The starting design is an antibody Fv modelled against a DUF1830 domain-containing protein from Acaryochloris, of which the sequence here may be just one domain.

Target: MIKTLESQPTQLTFCSYCNPSPRVQVVRITNIKNWYFERVVFPQQTLVFDAPRTAHLEIHSSEIATAIQVDCIPCRRLAVKTV

Starting Fv: VH: EVQLVESGGGLVQPGGSLRLSCAASGFTFSDYEMNWVRQAPGKGLEWVGEILIKEKLYTTHYAESVKGRFTISRDDSKNSLYLQMNSLKTEDTAVYYCARGPGAYTYGSPYKYLFDPWGQGTTVTVSS VL: DIVMTQTPLSLSVTPGQPASISCKSSQSLWLSKNKIFLNWVLQKPGQSPQRLIYEGSNRSSGVPDRFSGSGSGTDFTLKISRVEAEDVGVYYCMQSYDLYTFGQGTKLEIK

This is the structural model for those sequences.
Amino acid sequence: MIKTLESQPTQLTFCSYCNPSPRVQVVRITNIKNWYFERVVFPQQTLVFDAPRTAHLEIHSSEIATAIQVDCIPCRRLAVKTV
Amino acid sequence: EVQLVESGGGLVQPGGSLRLSCAASGFTFSDYEMNWVRQAPGKGLEWVGEILIKEKLYTTHYAESVKGRFTISRDDSKNSLYLQMNSLKTEDTAVYYCARGPGAYTYGSPYKYLFDPWGQGTTVTVSS
Amino acid sequence: DIVMTQTPLSLSVTPGQPASISCKSSQSLWLSKNKIFLNWVLQKPGQSPQRLIYEGSNRSSGVPDRFSGSGSGTDFTLKISRVEAEDVGVYYCMQSYDLYTFGQGTKLEIK
């Protein structure tokens, strides 16, 4: 297969996530090749970030077990219209 | 009882416009993303688009087949979802359903109410 | 776009016998331990669609336990352990990984 010269531009979606829980969370994106993203999000903190539309934000909570994944949110659900 | 009821279907000529409505009851409408899905006669289901919640500034996403022609909106004070269809084509002929999407506060089970429930559908016929 | 391919497209079953429907996705719908982005929908004759299964294997409220969903990666299966007359209709798989895409449907009939 001959790759002609360019990959399609990565479309980034402007996203917003608010930690609604009383617990500290660690959020990660792991499903996008060569895309590293990990942030700590305190209770009621809003995190804004850019991500590919197809990215998924894993939500990890500091619960009883060390790293418990409590959610996985497609970033398109976190998308916010840009002005 | 959780209920969705579509209305506004009818016969329209190619190039015309039509606005569909979906009335919601029995749940906190403003907490949920909402979807439109259509089914052409004798065919399968096709997702049309979604609208997110107020906290996400009502961001919308569309299937490529309708992008630029269809607009989804919502009025949370009226528990209503809308589909504005412009530049209609004969291939837009279908039964149009509204369906509930994921809720704003459903971490741990974000898809518990995805496509649950569906409305009864409203028929759009695009014909000369 | 994620393409969903169902097999078979039509299925005729003697009452009381099992049935199995396969759904394949063009890319993995498995990201994490507890999140499978595959769902099953049934449309009975003359009715609106209704969701049967979400997140790979969870039954919607009121769905009998003779229905089960399984699979991972790109390969998913809906099984009915004993088909009943009320199970007739068209079964769709649907991915929720990136937007929403339905399979082409599998029509189940009673023989």
């Amino acid at each position: 297969m001959i790759k002609t010269l360019e990959s399609q531009p990565t479309q980034l979606t402007f996203c917003s996530y608010c930690n609604p829980s009383p617990r500290v969370q660690v959020v990660r994106i792991t499903n996008i090749k060569n895309w590293y993203f990990e942030r700590v999000v305190f209770p009621q903190q809003t995190l804004v970030f850019d991500a590919p539309r197809t990215a998924h934000l894993e939500i990890h909570s500091s619960e009883i077990a060390t790293a418990i994944q409590v959610d996985c949110i497609p970033c398109r659900r976190l998308a916010v219209k840009t002005v | 009882e959780v209920q969705l009821v579509e209305s506004g279907g009818g016969l329209v000529q190619p190039g015309g416009s039509l606005r569909l409505s979906c009335a919601a009851s029995g749940f906190t409408f403003s907490d949920y993303e909402m979807n439109w899905v259509r089914q052409a006669p004798g065919k399968g289901l096709e997702w049309v688009g979604e609208i997110l919640i107020k906290e996400k500034l009502y961001t919308t996403h569309y299937a490529e087949s309708v992008k630029g022609r269809f607009t989804i909106s919502r009025d949370d004070s009226k528990n209503s979802l809308y589909l504005q269809m412009n530049s209609l084509k004969t291939e837009d002929t279908a039964v149009y359903y509204c369906a509930r999407g994921p809720g704003a506060y459903t971490y741990g089970s974000p898809y518990k109410y995805l496509f649950d429930p569906w409305g009864q559908g409203t028929t759009v016929t695009v014909s000369s | 776009d994620i393409v969903m391919t169902q097999t078979p497209l039509s299925l005729s079953v003697t009452p009381g016998q099992p049935a199995s429907i396969s759904c394949k996705s063009s890319q993995s719908l498995w990201l994490s331990k507890n999140k499978i982005f595959l769902n099953w929908v049934l449309q009975k004759p003359g009715q609106s669609p209704q969701r049967l299964i979400y997140e790979g294997s969870n039954r919607s409220s009121g769905v009998p336990d003779r229905f089960s969903g399984s699979g991972s990666g790109t390969d998913f299966t809906l099984k009915i352990s004993r088909v009943e007359a009320e199970d007739v209709g068209v079964y769709y798989c649907m991915q929720s990984y990136d937007l929403y895409t339905f399979g082409q449907g599998t029509k189940l009939e009673i023989k």

Numbering is sequential along each chain, with no antibody scheme applied. Every structure and binding effect here is computed, not measured.

The Fv sits over a short helix carrying target R76 and R77, which form salt bridges with heavy E50 and heavy E33, respectively. CDR-H2 follows the adjoining loop, target A79 to K81, and hydrogen bonds to its backbone. The light chain covers the strands around target H56, C72 and P74, while light D98 pairs with target R53. Each variant is built on and compared with the baseline, meaning the best design so far.

The first variant is light F37Y, at a CDR-L1 ring that lies against target H56 and P74. Against the baseline, it is predicted to be worse and is dropped. No reliable bound structure emerges. Since tyrosine adds only a hydroxyl, the site may lack either room or a hydrogen-bond partner for that group.

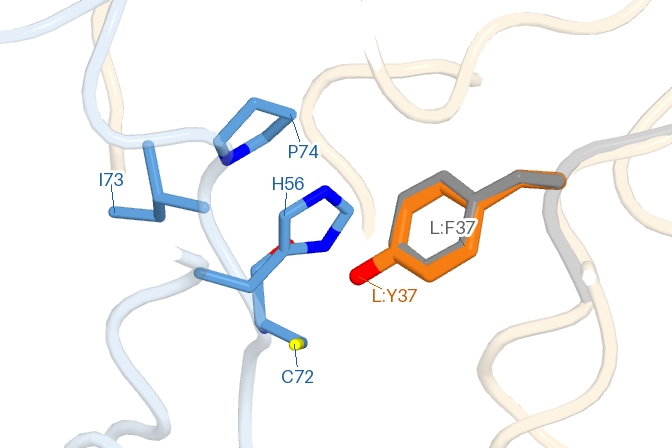
Light F37Y is laid onto the earlier pose near target H56 and P74, with the old side chain gray, the new one orange and target residues blue. Only one of the repeated predictions is pictured each time, with dashes for its possible hydrogen bonds; only those that persist from model to model count as bonds in the text.

Heavy E50V with light D98L replaces the acids that pair with target R76 and R53. If both are applied, binding is expected to go down, so the acids stay. The variant cannot be placed with confidence. Hydrophobic side chains cannot balance the arginines' charges, which is a plausible cause, though the cost of each substitution is unknown.

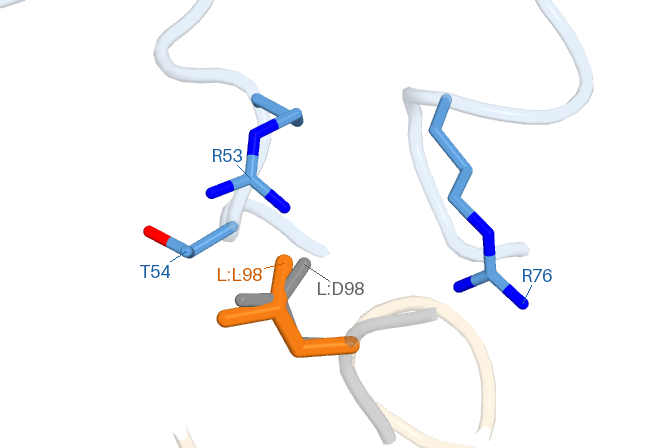
Light D98L is overlaid on the earlier pose beside target R53, T54 and R76.

Heavy L52P and heavy L57N both alter CDR-H2. The first leucine rests on target R77, and the second touches target V80 while its backbone bonds to target K81. On this prediction, the pair would make binding weaker, and neither is kept. The resulting geometry is uncertain. Proline restricts the backbone and removes an amide hydrogen, so it may distort the loop, but the asparagine could also contribute.

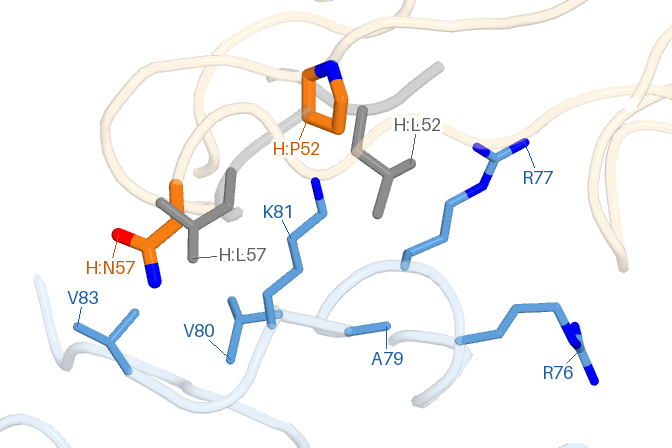
Heavy L52P and L57N are shown with target R76, R77, V80 and K81.

Next, heavy T106V changes a residue that only grazes target D71, and light Y97F changes one that lies against target H56 and hydrogen bonds to target N31. The computed result is about equivalent, leaving the baseline unchanged. The valine finds no lasting contact. The phenylalanine loses the bond to target N31 but retains both the packing and a backbone bond with target H56, suggesting that the hydroxyl is dispensable.

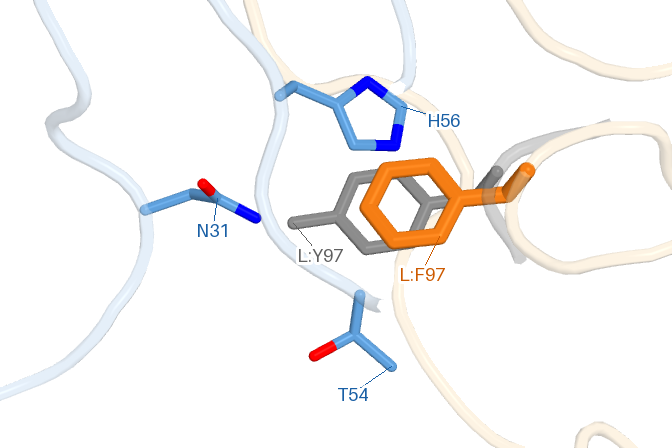
Light Y97F is shown with target N31, T54 and H56.

Light L31R replaces a CDR-L1 leucine nestled against target N31, H56 and C72. With this substitution, predicted binding goes up, and the variant becomes the baseline. Arginine preserves that packing and adds a hydrogen bond to target T30 and a salt bridge with target E58. Elsewhere, heavy K56 gains a bond to target S16, and light S32 loses its bond to target Q69. The likely advantage is that arginine's hydrocarbon stem does the leucine's job while its charged tip reaches polar partners that leucine cannot use.

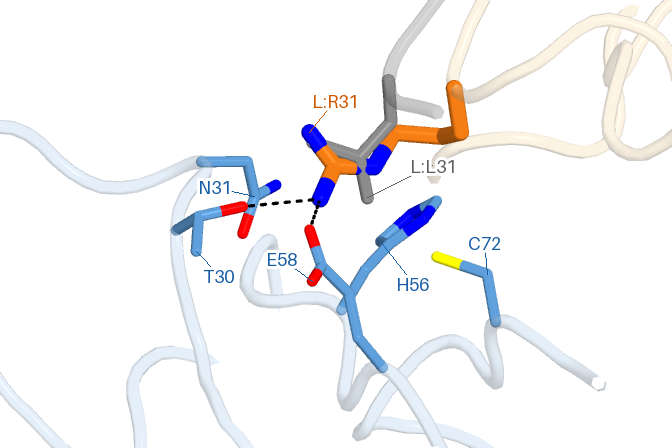
Light L31R is shown among target T30, N31, H56, E58 and C72.

Heavy L57I comes with light F37M. The leucine now lies along target V80 and K81, and the phenylalanine still covers target H56 and P74. As modelled, these would make binding far weaker, and both are discarded. There is no dependable pose to inspect. Flexible methionine may be a poor replacement for a flat ring, although the isoleucine's share cannot be separated out.

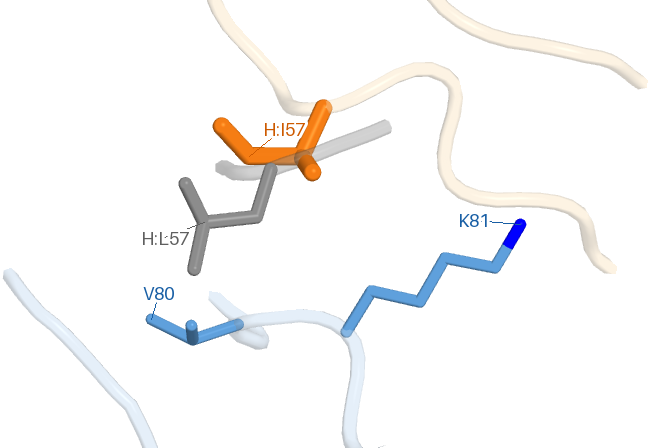
Heavy L57I is shown beside target V80 and K81.

Light F37V, on its own, puts a small branched side chain in place of the ring on target H56 and P74. Relative to the baseline, the prediction is far worse, so phenylalanine stays. The complex has no trustworthy arrangement. Valine is presumably too short to span both target residues, which suggests that hydrophobicity alone is insufficient here.

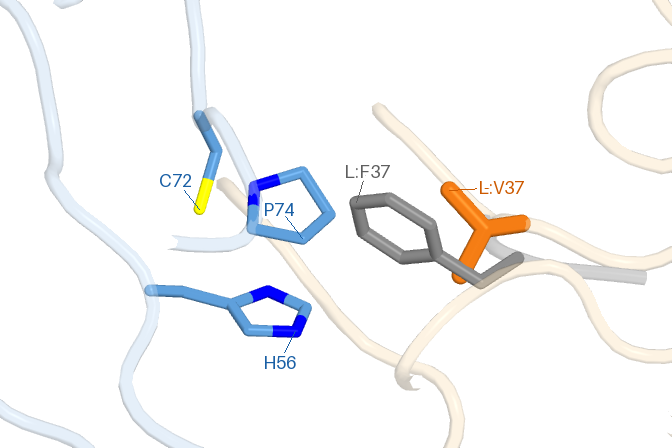
Light F37V is superimposed on the earlier pose near target H56, C72 and P74.

Heavy L57S shrinks the leucine on target V80 and K81, while heavy T106Y enlarges a CDR-H3 residue with no stable target contact. If these are applied, binding is predicted to rise, and both are carried forward. Serine still touches target K81, and the tyrosine reaches target P20. Neighbouring heavy Y105 leaves target D71 to pack against target L78 and bond to the backbone of target C18. Heavy K56 gives up its recently gained bond to target S16, and heavy T59 its bond to the target K81 backbone. Better seating of CDR-H3 may outweigh those losses, but neither substitution can be credited alone.

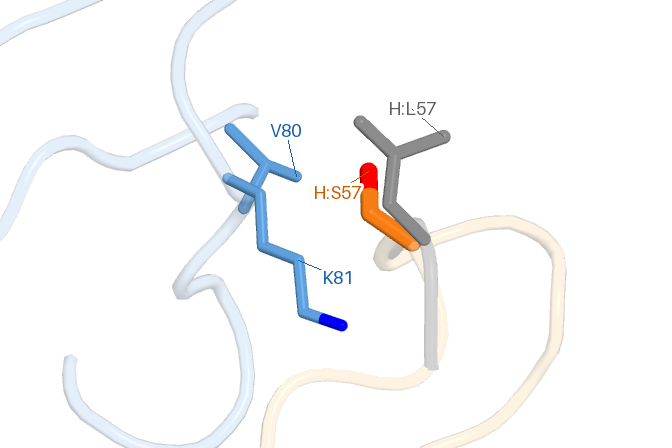
Heavy L57S is shown next to target V80 and K81.

Light L99F puts a ring in place of the CDR-L3 leucine that touches target R53 and R76. On this prediction, it would weaken binding, so it is left out. Phenylalanine touches the same arginines, the light S96 backbone gains a bond to target R76, and heavy T59 regains its bond to target K81. However, target R76 loses its salt bridge with heavy E50 and its hydrogen bond with light Y100. The extra bulk probably disturbs the polar network around that arginine.

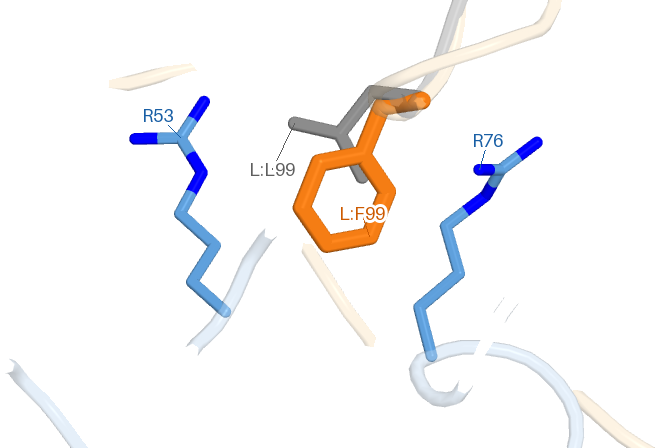
Light L99F is shown with target R53 and R76.

Heavy L52F and heavy S57R enlarge the residues resting on target R77 and K81, respectively. Compared with the baseline, the computed outcome is far worse, and neither is retained. The ring contacts target R76 and R77, and the new arginine lies along target V80 and K81, bonding to the latter's backbone. Meanwhile, heavy E33 stops packing against target R77, and heavy T59 shifts its backbone partner from target A79 to K81. Crowding near the helix is one possible cause: a larger residue can gain contacts at its neighbours' expense.

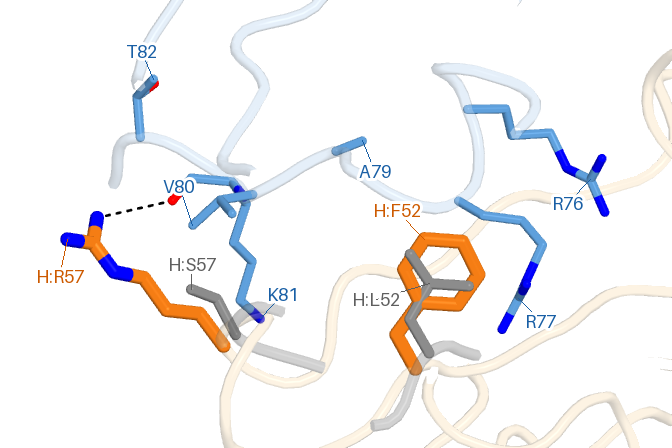
Heavy L52F and S57R are shown with target R76, R77, V80 and K81.

Heavy Y111H and light S96E change residues that only brush the target, the tyrosine at target P74 and R77 and the serine at target P74 and R76. With both in place, binding is expected to stay about flat, and the baseline stands. Histidine remains marginal, while the glutamate residue bonds to target R76 through its backbone. No new salt bridge appears, which may be why the added charge brings no evident benefit.

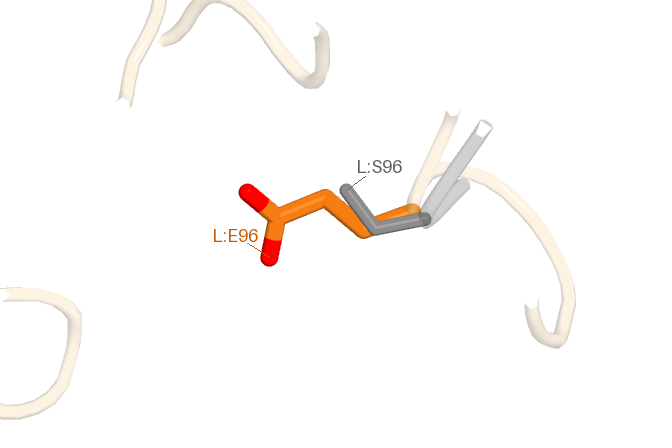
Light S96E is shown with no target residue close enough to be drawn.

Heavy K56N is paired with light L99D. The lysine bonds to the backbone of target S16 and lies across target L78 and V80, while the leucine touches target R53 and R76. By this calculation, the pair would make binding weaker, and it is set aside. Aspartate forms salt bridges with both arginines, and asparagine bonds to the backbone of target R77 and A79. Yet the lysine's contacts disappear, as does the bond from heavy T59 to target A79. The new polar contacts may not repay the lost packing and the cost of shedding water.

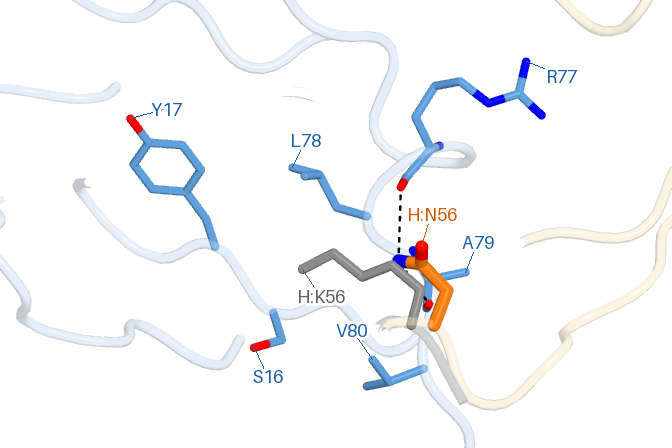
Heavy K56N is shown with target S16, R77, L78, A79 and V80.

Heavy S57I replaces the serine on target K81, and light R31L restores the original leucine where arginine reaches target T30 and E58. If both are made, predicted binding falls, so the baseline holds. Isoleucine packs against target V80 and K81, although heavy K56 loses contact with target V80. Leucine keeps the packing at its site but lacks the hydrogen bond and salt bridge. That loss is a likely contributor, given the earlier result for light L31R alone.

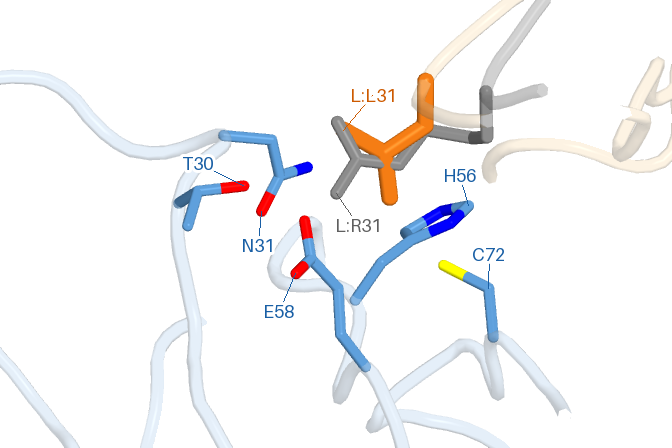
Light R31L is shown among target T30, N31, H56, E58 and C72.

Light S96G and light L99D alter the serine that skims target P74 and R76 and the leucine against target R53 and R76. Versus the baseline, the modelled result is far worse, and both are dropped. Glycine makes no persistent contact. The new aspartate and light D98 both pair with target R76, but heavy T59 loses its hold on target A79. Glycine may loosen the loop, and since both variants containing light L99D fall behind, leucine seems preferable there, though aspartate is not tested alone.

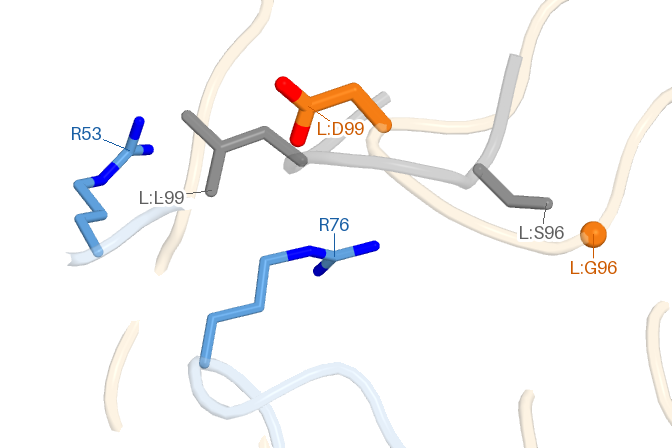
Light S96G and L99D are shown near target R53 and R76.

Heavy E50Q and light Y100D both change partners of target R76, which has a salt bridge with the glutamate and a hydrogen bond with the tyrosine. On this prediction, they would make binding far weaker, and neither is adopted. No convincing pose is obtained. Glutamine lacks the charge, and a short aspartate on the other chain probably cannot stand in for it or match the tyrosine's reach.

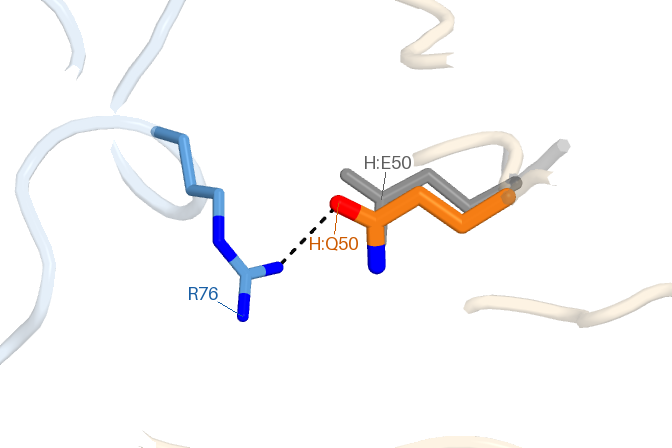
Heavy E50Q is shown beside target R76.

Heavy Y107F removes a hydroxyl from a residue with no consistent target contact in the current baseline, and light S32I replaces a serine that just grazes target Q69. Against the baseline, the pair is predicted to be better and is carried forward. Phenylalanine likewise has no settled contact, while isoleucine packs against target V70. That hydrophobic contact is the visible explanation, though an indirect effect of the heavy substitution remains possible.

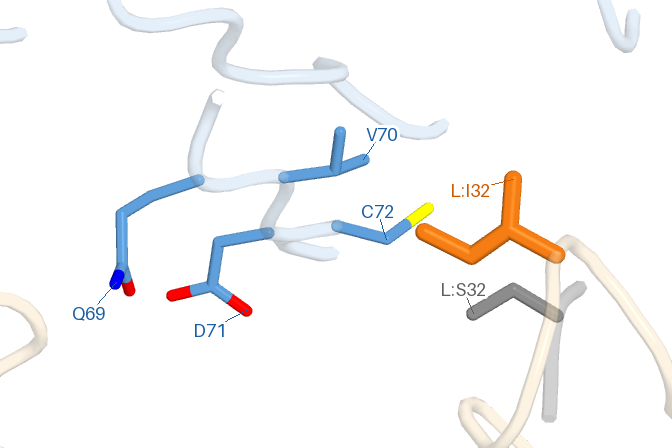
Light S32I is shown with target Q69, V70, D71 and C72.

Light F37V is tried on this updated baseline, where the ring still rests on target H56 and P74. If it is applied, binding is expected to drop sharply, so it is not kept. Again the Fv cannot be placed reliably, suggesting that the gains elsewhere do not make up for losing this ring.

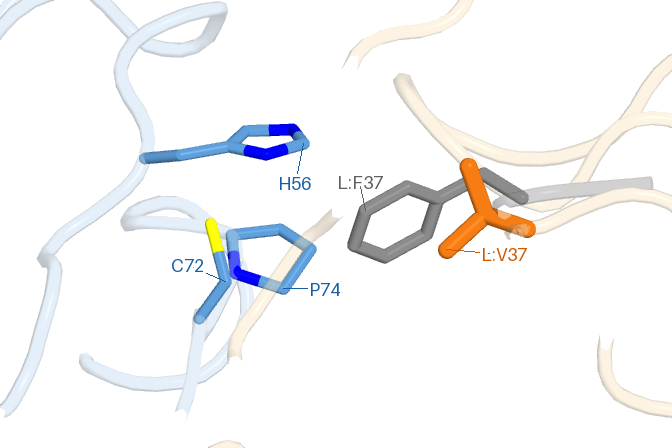
Light F37V is laid over the preceding baseline's pose beside target H56, C72 and P74.

The best design overall carries heavy L57S, T106Y and Y107F with light L31R and S32I. It is predicted to be far better than the start, and its interface is modelled with confidence.

Final Fv: VH: EVQLVESGGGLVQPGGSLRLSCAASGFTFSDYEMNWVRQAPGKGLEWVGEILIKEKSYTTHYAESVKGRFTISRDDSKNSLYLQMNSLKTEDTAVYYCARGPGAYYFGSPYKYLFDPWGQGTTVTVSS VL: DIVMTQTPLSLSVTPGQPASISCKSSQSLWRIKNKIFLNWVLQKPGQSPQRLIYEGSNRSSGVPDRFSGSGSGTDFTLKISRVEAEDVGVYYCMQSYDLYTFGQGTKLEIK

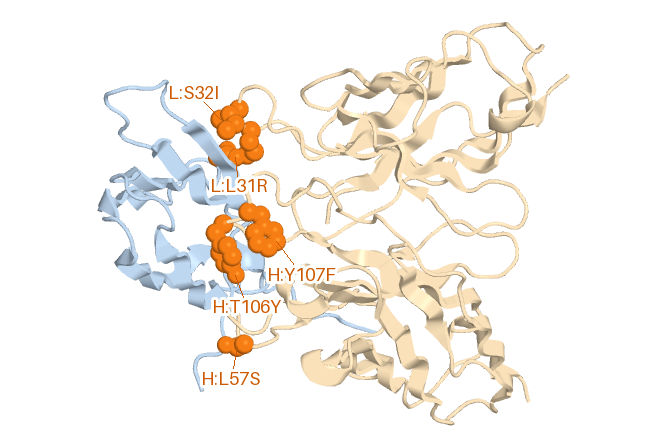
The whole final complex is shown with the target pale blue, the binder pale orange and the side chains that differ from the start as orange spheres.

For this target, the predictions favor a binder that meets its arginines with well-placed acids: heavy E33 at target R77, heavy E50 at target R76 with help from light Y100, and light D98 at target R53. Beside these, they favor leucines at heavy 52 and light 99. Heavy K56 and T59 hold on to target backbone, and a small serine suffices at heavy 57. Tyrosines at heavy 105 and 106 extend the interface over target Y17, L78 and P20. Much of this rests on modelled contacts and paired substitutions, so individual contributions are uncertain.

The clearest predicted preferences are on the light chain: phenylalanine at light 37 against target H56 and P74, and arginine at light 31 to combine packing with a reach to target T30 and E58. A hydrophobic residue at light 32 appears to suit target V70, and either tyrosine or phenylalanine seems acceptable at light 97. The predictions argue against shrinking or hydroxylating light F37, removing the acids that face the arginines, or trading the neighbouring leucines for bulky rings or extra charge, even when doing so creates new contacts.